The target was thiamine-phosphate pyrophosphorylase from Cytophagales.

Target sequence: MKLLLISNFSDIPNEHYVLNLLFCEGLRYFHLRKRDYTIHQMANYIEQIAEPFRQYVVLHSHFELINEYGLKGAHFTKKFGYDDYLLSRKLPSDSPLAFEHLSFSLHSIPEIKRMPVFYDYLFLSPVFDSISNQGYNSKFRTQELKSFLTQKTNRPEVIALGGITDEVVTSVFDTGFDGMALLGYIWTTFERTQDIVQAVKRFKTIKNLIRTREEATALSLAASRE

Starting nanobody, numbered sequentially along the chain: QVQLVESGGGLVQAGGSLRLSCAASRRISNLIAAAWFRQAPGKEREFVAKIKWARGSTTYGDSVKGRFTISRDNAEYLVYLQMDSLKPEDTAVYYCAAVGLEDILTPGGQYAYWGQGTQVTVSS

In silico complex, binder last:
């Protein structure tokens, strides 16, 4: 089960302290997107990430920084902007290396079915009601998702995004998702409180719930094998 | 336009081996990934294997994992599929596919280059 974190779209004071501690706690997939960042602002953000952790960062823009900082890869959306297209044409001669890891944001099961297997994983959103996007409702029925997601063959992995909290971890597992992405669960609370310890504890709560569920599954499988 | 051409298909006994090759008629700029797919009569096309071009990371379909190996030759712009421990269920037309950077940056990006296929028949 993959556990991912998406950056807050706007800056939060001290967010780099939280982020580096989460990497220490085992965060391995960090999606970096920021409102109206220049390439210089994005580079400065990355430089505040401890060097060993930069390999876990996926960019949503300024893709020329991927190879410069040894980042994990790139993320696309259906609204791939004209400016992003122009920037990708300016990538260095090692441009294919920057796209070693690819992901994409989608909003429906039919869209996922059309996605080529060269993507490493896809975000499906919103799965649950989002705290940070009031009025945005989940349009997915659990049985429809379960019927689709239990068919793992010949498709990219699917990551649940939207309204992910500790209360839905069991539902994410039981529905058959390959991972989950945190956003407001970490950043909305931290933006309000500035409590670094609480932010780390909330991440560890999710991580421990995942571990406990995976251990229970492994014990059940071993028992059935006798 | 760039054309992919598969070769190395044929008839083989169960438990045997074949090596498929895929060649491009000319260089694909900024190649991102290459893949093998297969289609048996009356069935949907099935993913077999892919390779990410830059670092060579590979992924396999569950039905072929441990028996098939995808590989590349950067100098020749060729992709190979080594098929070992072949089964009658592996009988299909095998297709090579590839995608470049400009193809994935276009909205709805897909594998942009396809071969016409090569027949693999595994007798029991």
């Amino acid at each position: 089960m993959k556990l991912l974190l998406i950056s807050n779209f706007s800056d939060i004071p001290n967010e780099h302290y939280v982020l580096n501690l989460l990497f220490c706690e085992g965060l391995r997939y960090f999606h970096l997107r920021k409102r109206d960042y220049t390439i210089h602002q994005m580079a400065n953000y990355i430089e505040q990430i401890a060097e060993p952790f930069r390999q876990y960062v996926v960019l949503h823009s300024h893709f020329e920084l991927i190879n410069e900082y040894g980042l994990k890869g790139a993320h696309f959306t259906k609204k791939f902007g004209y400016d992003d297209y122009l920037l990708s044409r300016k990538l260095p001669s090692d441009s294919p290396l920057a796209f070693e890891h690819l992901s994409f944001s989608l909003h429906s099961i039919p869209e996922i079915k059309r996605m080529p297997v060269f993507y490493d994983y896809l975000f499906l959103s919103p799965v649950f009601d989002s705290i940070s996007n009031q009025g945005y409702n989940s349009k997915f029925r659990t049985q429809e998702l379960k019927s689709f997601l239990t068919q793992k063959t010949n498709r990219p992995e699917v990551i649940a995004l939207g309204g992910i909290t500790d209360e839905v971890v069991t539902s994410v597992f039981d529905t058959g998702f390959d991972g989950m992405a945190l956003l407001g669960y970490i950043w909305t609370t931290f933006e309000r409180t500035q409590d670094i310890v609480q932010a780390v504890k909330r991440f560890k709560t999710i991580k421990n719930l995942i571990r406990t569920r995976e251990e229970a599954t492994a014990l059940s499988l071993a028992a059935s094998r006798e | 336009q760039v054309q992919l051409v598969e070769s190395g298909g044929g008839l083989v006994q169960a438990g045997g081996s074949l090596r498929l090759s895929c060649a491009a008629s000319r260089r694909i700029s900024n190649l991102i990934a290459a893949a093998w797919f297969r289609q048996a009569p009356g069935k949907e096309r099935e993913f077999v294997a892919k390779i990410k071009w830059a670092r060579g990371s590979t992924t396999y379909g569950d039905s072929v994992k441990g028996r098939f190996t995808i590989s590349r030759d950067n100098a020749e712009y060729l992709v190979y599929l080594q098929m070992d421990s072949l089964k009658p269920e592996d009988t299909a037309v095998y297709y090579c596919a590839a995608v470049g950077l400009e193809d994935i940056l276009t909205p709805g990006g897909q594998y942009a280059y396809w071969g016409q296929g090569t027949q693999v028949t595994v007798s029991s």

Every structure and every verdict on binding below came from computation, not from experiment.

## Position 32 in CDR1

The first mutant changed the nanobody's I to E at position 32, and it ranked far lower than the starting design, which remained the baseline. I32 had rested against the target's P96, whereas the mutant could not be placed with confidence. A carboxylate was probably a poor partner for the nonpolar proline ring.

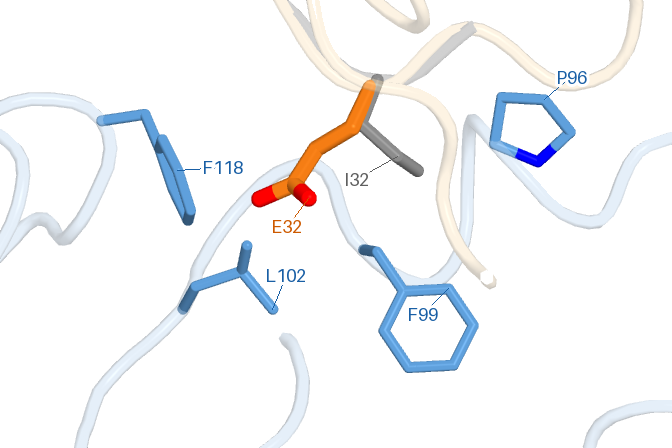
I to E at position 32, laid onto the earlier pose near P96, F99, L102 and F118, with the old side chain gray, the new one orange and target residues blue. Each close-up shows one of several predicted models, with close polar atoms joined by dashes; a bond that most other predictions lack is treated as absent in the text.

## Position 56 in CDR2

With G to S at position 56, computed binding went down. Both residues only grazed the target's E100, and elsewhere the binder's Q110 lost its packing against target P116. These contacts did not clearly explain the drop, although the loop may have needed a backbone shape that glycine adopts more easily.

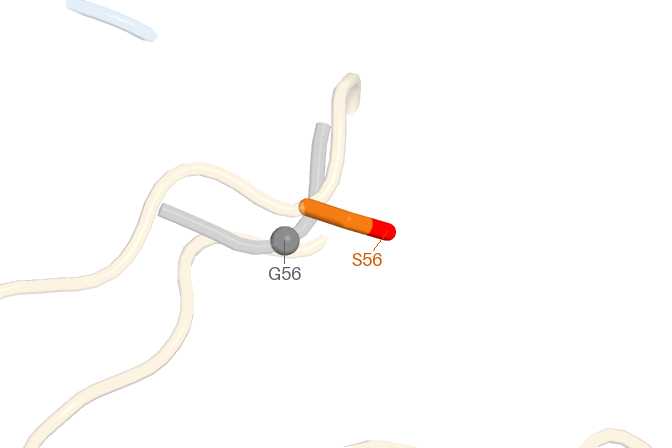
G to S at position 56, with no target residue close enough to draw.

## Position 57 in CDR2

Changing S to K at position 57 left predicted affinity about level, and the baseline stayed. The serine's hydrogen bond to target E100 disappeared, and the lysine merely brushed target D120 without forming a salt bridge. Elsewhere, binder L101 gained target L91, while binder K50 lost a hydrogen bond and L105 some packing. The serine's bond appeared dispensable.

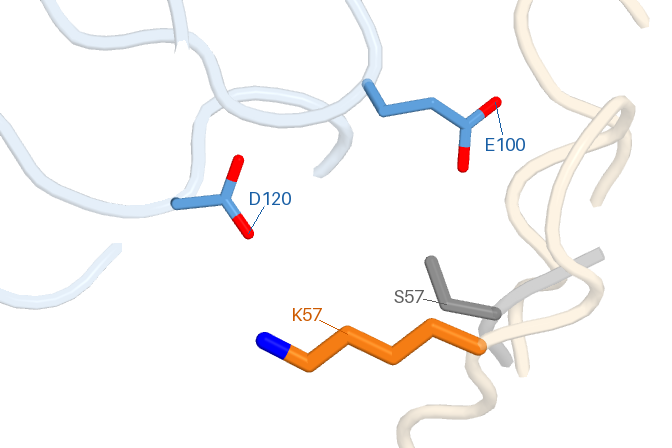
S to K at position 57, with target E100 and D120.

## Position 110 in CDR3

The mutant with Q to G at position 110 came out behind in the prediction. Q110 had hydrogen-bonded to the backbone of target R114 and lain against P116, while glycine hardly reached P116 or F118. The cost need not have come from those particular contacts, since removing a side chain altogether may also have loosened CDR3.

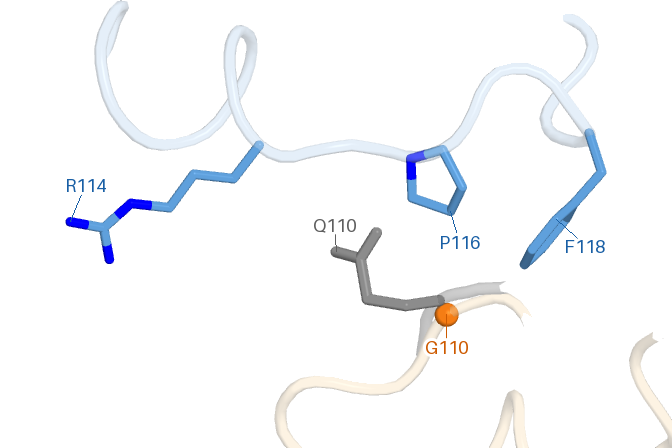
Q to G at position 110, with target R114, P116 and F118.

## Position 109 in CDR3

Predicted affinity fell on changing G to Y at position 109. Glycine had made only glancing contact with target P116 and F118. The tyrosine packed against target F104 and M115, but the whole pose shifted and binder L105 came away from target Y85. The ring apparently found room only by disturbing the fit elsewhere.

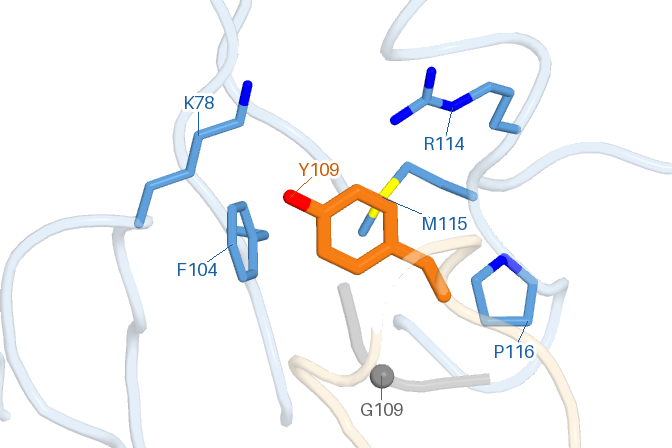
G to Y at position 109, with target K78, F104, R114, M115 and P116.

## Position 52 in CDR2

Replacing K with T at position 52 sent computed binding sharply down. K52 had packed along target E100, hydrogen-bonded to its backbone and formed a salt bridge with D120. The mutant had no reliable pose, probably because a short, neutral threonine could supply neither the reach nor the charge for this acidic site.

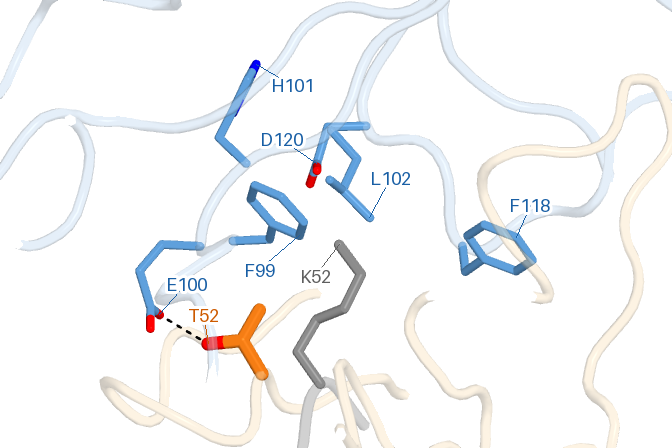
K to T at position 52, with target residues including E100, F118 and D120.

## Position 104 in CDR3

The I to N mutation at position 104 ranked far below the baseline. The isoleucine had nestled among target F76, F99, L102 and F118, a hydrophobic cluster drawn from strands, a helix and a loop. With asparagine, the binding mode became uncertain. Burying an amide there would probably have cost its hydrogen bonds to water with little in return.

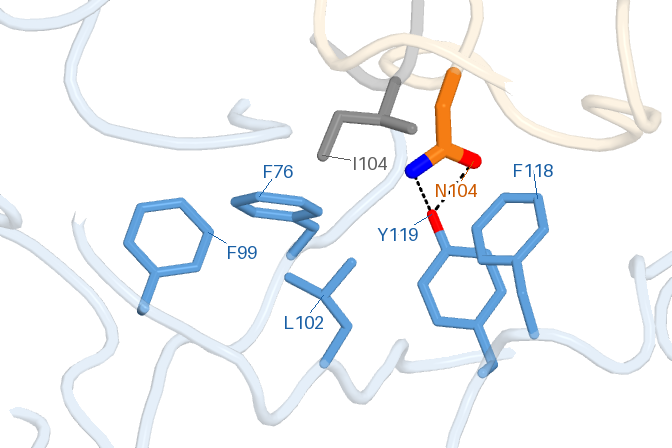
I to N at position 104, with target F76, F99, L102, F118 and Y119.

## Position 105 in CDR3

When L was changed to D at position 105, predicted affinity fell steeply. Leucine had lain against the aromatic rings of target F76 and Y85, and no dependable complex emerged for the mutant. Aspartate offered less nonpolar surface and a charge that is costly to strip of water, either of which could have accounted for the result.

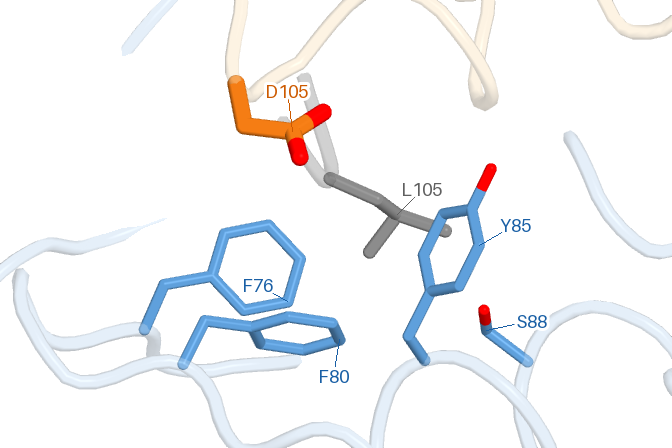
L to D at position 105, laid onto the earlier pose, with target F76, F80, Y85 and S88.

## Position 52 in CDR2, a second substitution

A mutant carrying K to R at position 52 ranked lower. Arginine kept the salt bridge to target D120 and the packing on E100, added packing on L102, and hydrogen-bonded to the backbone of F118 instead of E100. Binder K50 also gained a salt bridge to D120. Charge alone was evidently not enough, and lysine's compact tip may have fitted the E100 backbone better.

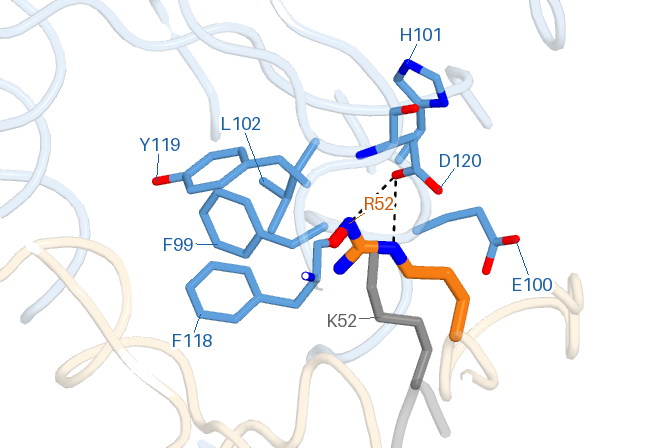
K to R at position 52, with target residues including E100, L102, F118 and D120.

## Position 101 in CDR3

Computed binding hardly moved with L to V at position 101, so leucine was retained. Valine preserved the contact with target F99 and added P96. Elsewhere, binder L105 gained target Y82, and binder Q110 lost target P116. This helical patch seemed to accept either aliphatic side chain.

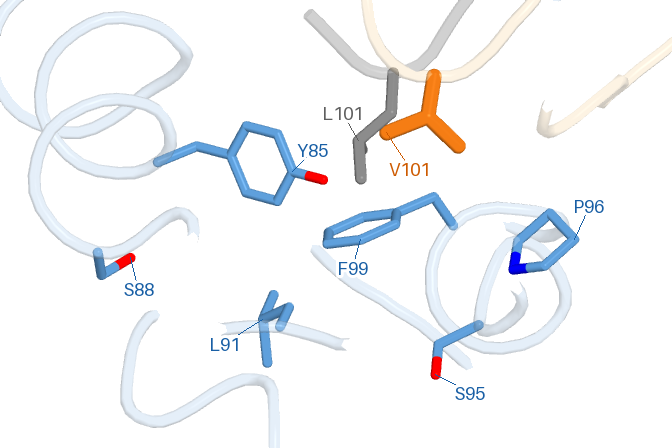
L to V at position 101, with target residues including L91, P96 and F99.

## Position 30 in CDR1

Exchanging N for Y at position 30 put the mutant far behind in the prediction. The asparagine had scarcely touched target P96, yet the mutant yielded no trustworthy pose. So light a contact did not explain so large a loss. The bulky ring may have crowded the target or reshaped CDR1.

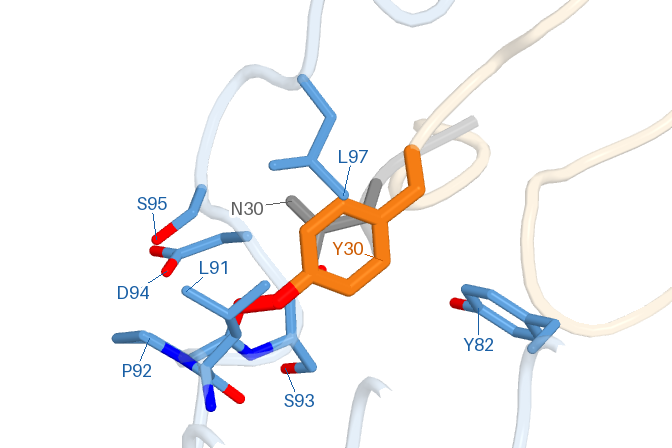
N to Y at position 30, with target residues including Y82, S93, D94, S95 and L97.

## Position 54 in CDR2

With A to S at position 54, predicted affinity rose, and this mutant became the baseline. Alanine had packed against target L97. Serine gave up that contact and hydrogen-bonded to target E100 through both its backbone and its side chain. A small hydroxyl-bearing residue probably suited the site because it could engage the glutamate while adding little bulk.

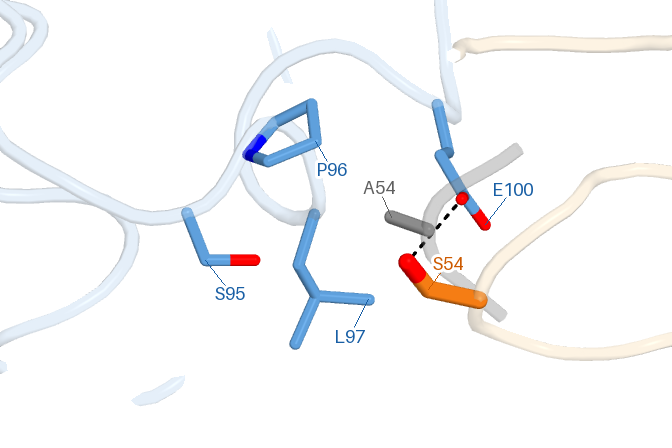
A to S at position 54, with target S95, P96, L97 and E100.

## Position 111 in CDR3

On the S54 baseline, Y to W at position 111 ranked higher and was carried forward. Tyrosine had packed against target F118, and tryptophan covered both V117 and F118. Binder K50 lost its packing and hydrogen bond with F118, but the broader indole ring apparently more than compensated on this hydrophobic stretch of loop.

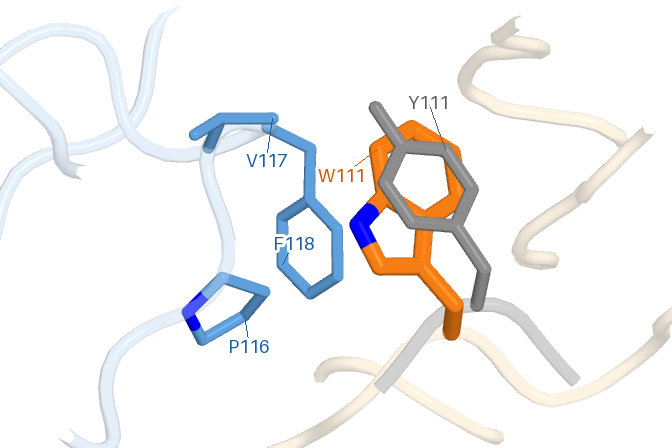
Y to W at position 111, with target P116, V117 and F118.

## Position 52 in CDR2, on the updated baseline

K to R at position 52 was tried with S54 and W111 in place, and computed binding went down again. Arginine kept the links to target D120 and F118 and reached L102, but lost lysine's hydrogen bond to the E100 backbone. Binder K50 and S57 gained polar contacts, while the backbones of binder W53 and S54 let go of E100 and binder I32 left target P96. The larger guanidinium group seemed to unsettle the network around E100.

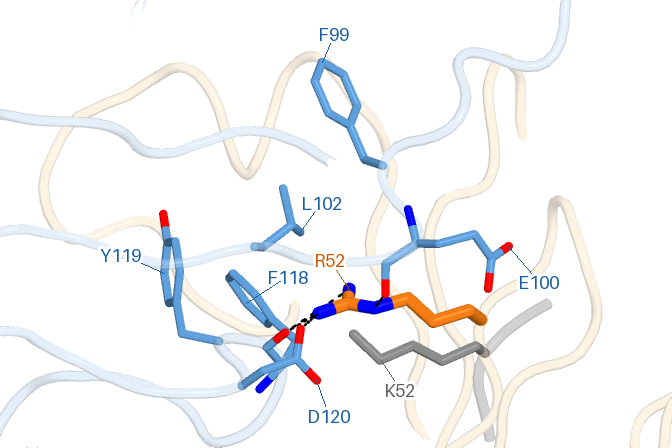
K to R at position 52, with target F99, E100, L102, F118, Y119 and D120.

## Position 110 in CDR3, a second substitution

The Q to E mutation at position 110 finished about even in the prediction and was not kept. Like glycine earlier, glutamate lost the hydrogen bond to target R114 and the packing on P116. Packing on target E100 also passed from binder R55 to I32. Glutamine's contacts therefore looked expendable, suggesting that glycine's penalty had come from flexibility or missing bulk.

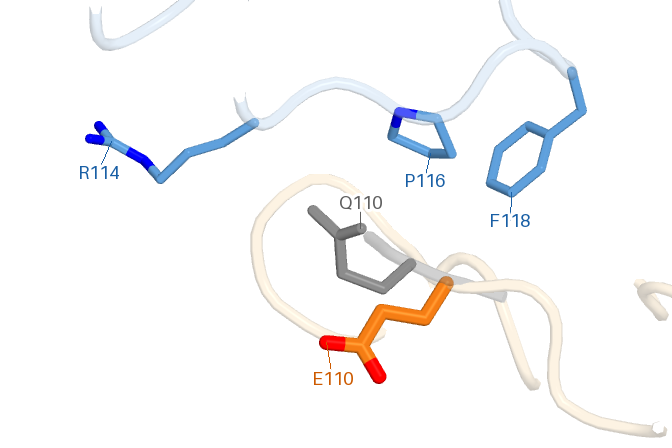
Q to E at position 110, with target R114, P116 and F118.

## Position 108 in CDR3

Changing G to P at position 108 came out ahead in the prediction, and the mutation was kept. Glycine had only skimmed target F104. Proline packed against F104, M115 and Y119, with a backbone hydrogen bond to Y119. Binder P107 also gained target F76 and binder I32 gained E100, while Q110 lost P116. The ring probably filled a hydrophobic hollow and may have stiffened CDR3.

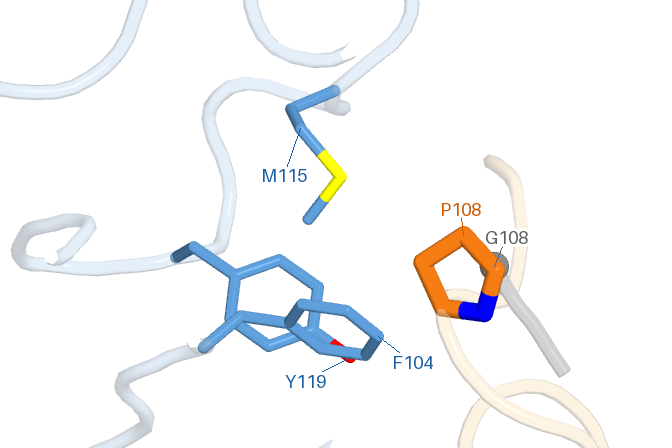
G to P at position 108, with target F104, M115 and Y119.

## What the predictions favored

The best design combined A to S at position 54, Y to W at position 111 and G to P at position 108. It ranked far higher than the start, with a confidently predicted interface.

Final nanobody: QVQLVESGGGLVQAGGSLRLSCAASRRISNLIAAAWFRQAPGKEREFVAKIKWSRGSTTYGDSVKGRFTISRDNAEYLVYLQMDSLKPEDTAVYYCAAVGLEDILTPPGQWAYWGQGTQVTVSS

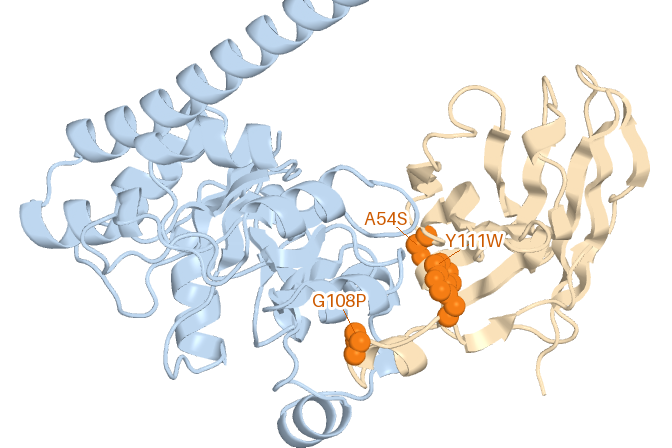
The final complex, with the target pale blue, the binder pale orange and the side chains that differ from the start as orange spheres.

The predictions favored a hydrophobic CDR3 against the target's aromatic surface. Binder I104 sat among F76, F99, L102 and F118, and L105 lay against Y82 and Y85. Proline suited position 108, beside target F104, M115 and Y119, and tryptophan suited position 111, over V117 and F118. In CDR1, nonpolar I32 covered target P96.

CDR2 supplied the polar complement, with lysine at position 52 spanning target E100 and D120, and serine at position 54 hydrogen-bonding to E100. Positions 57, 101 and 110 tolerated lysine, valine and glutamate, respectively, without predicted gain.

The predictions argued against polar or acidic replacements at binder positions 32, 104 and 105, threonine or even arginine at 52, tyrosine at 30 or 109, serine at 56 and glycine at 110. Extra contacts appeared to help only when the existing hydrophobic fit and the network around E100 were preserved.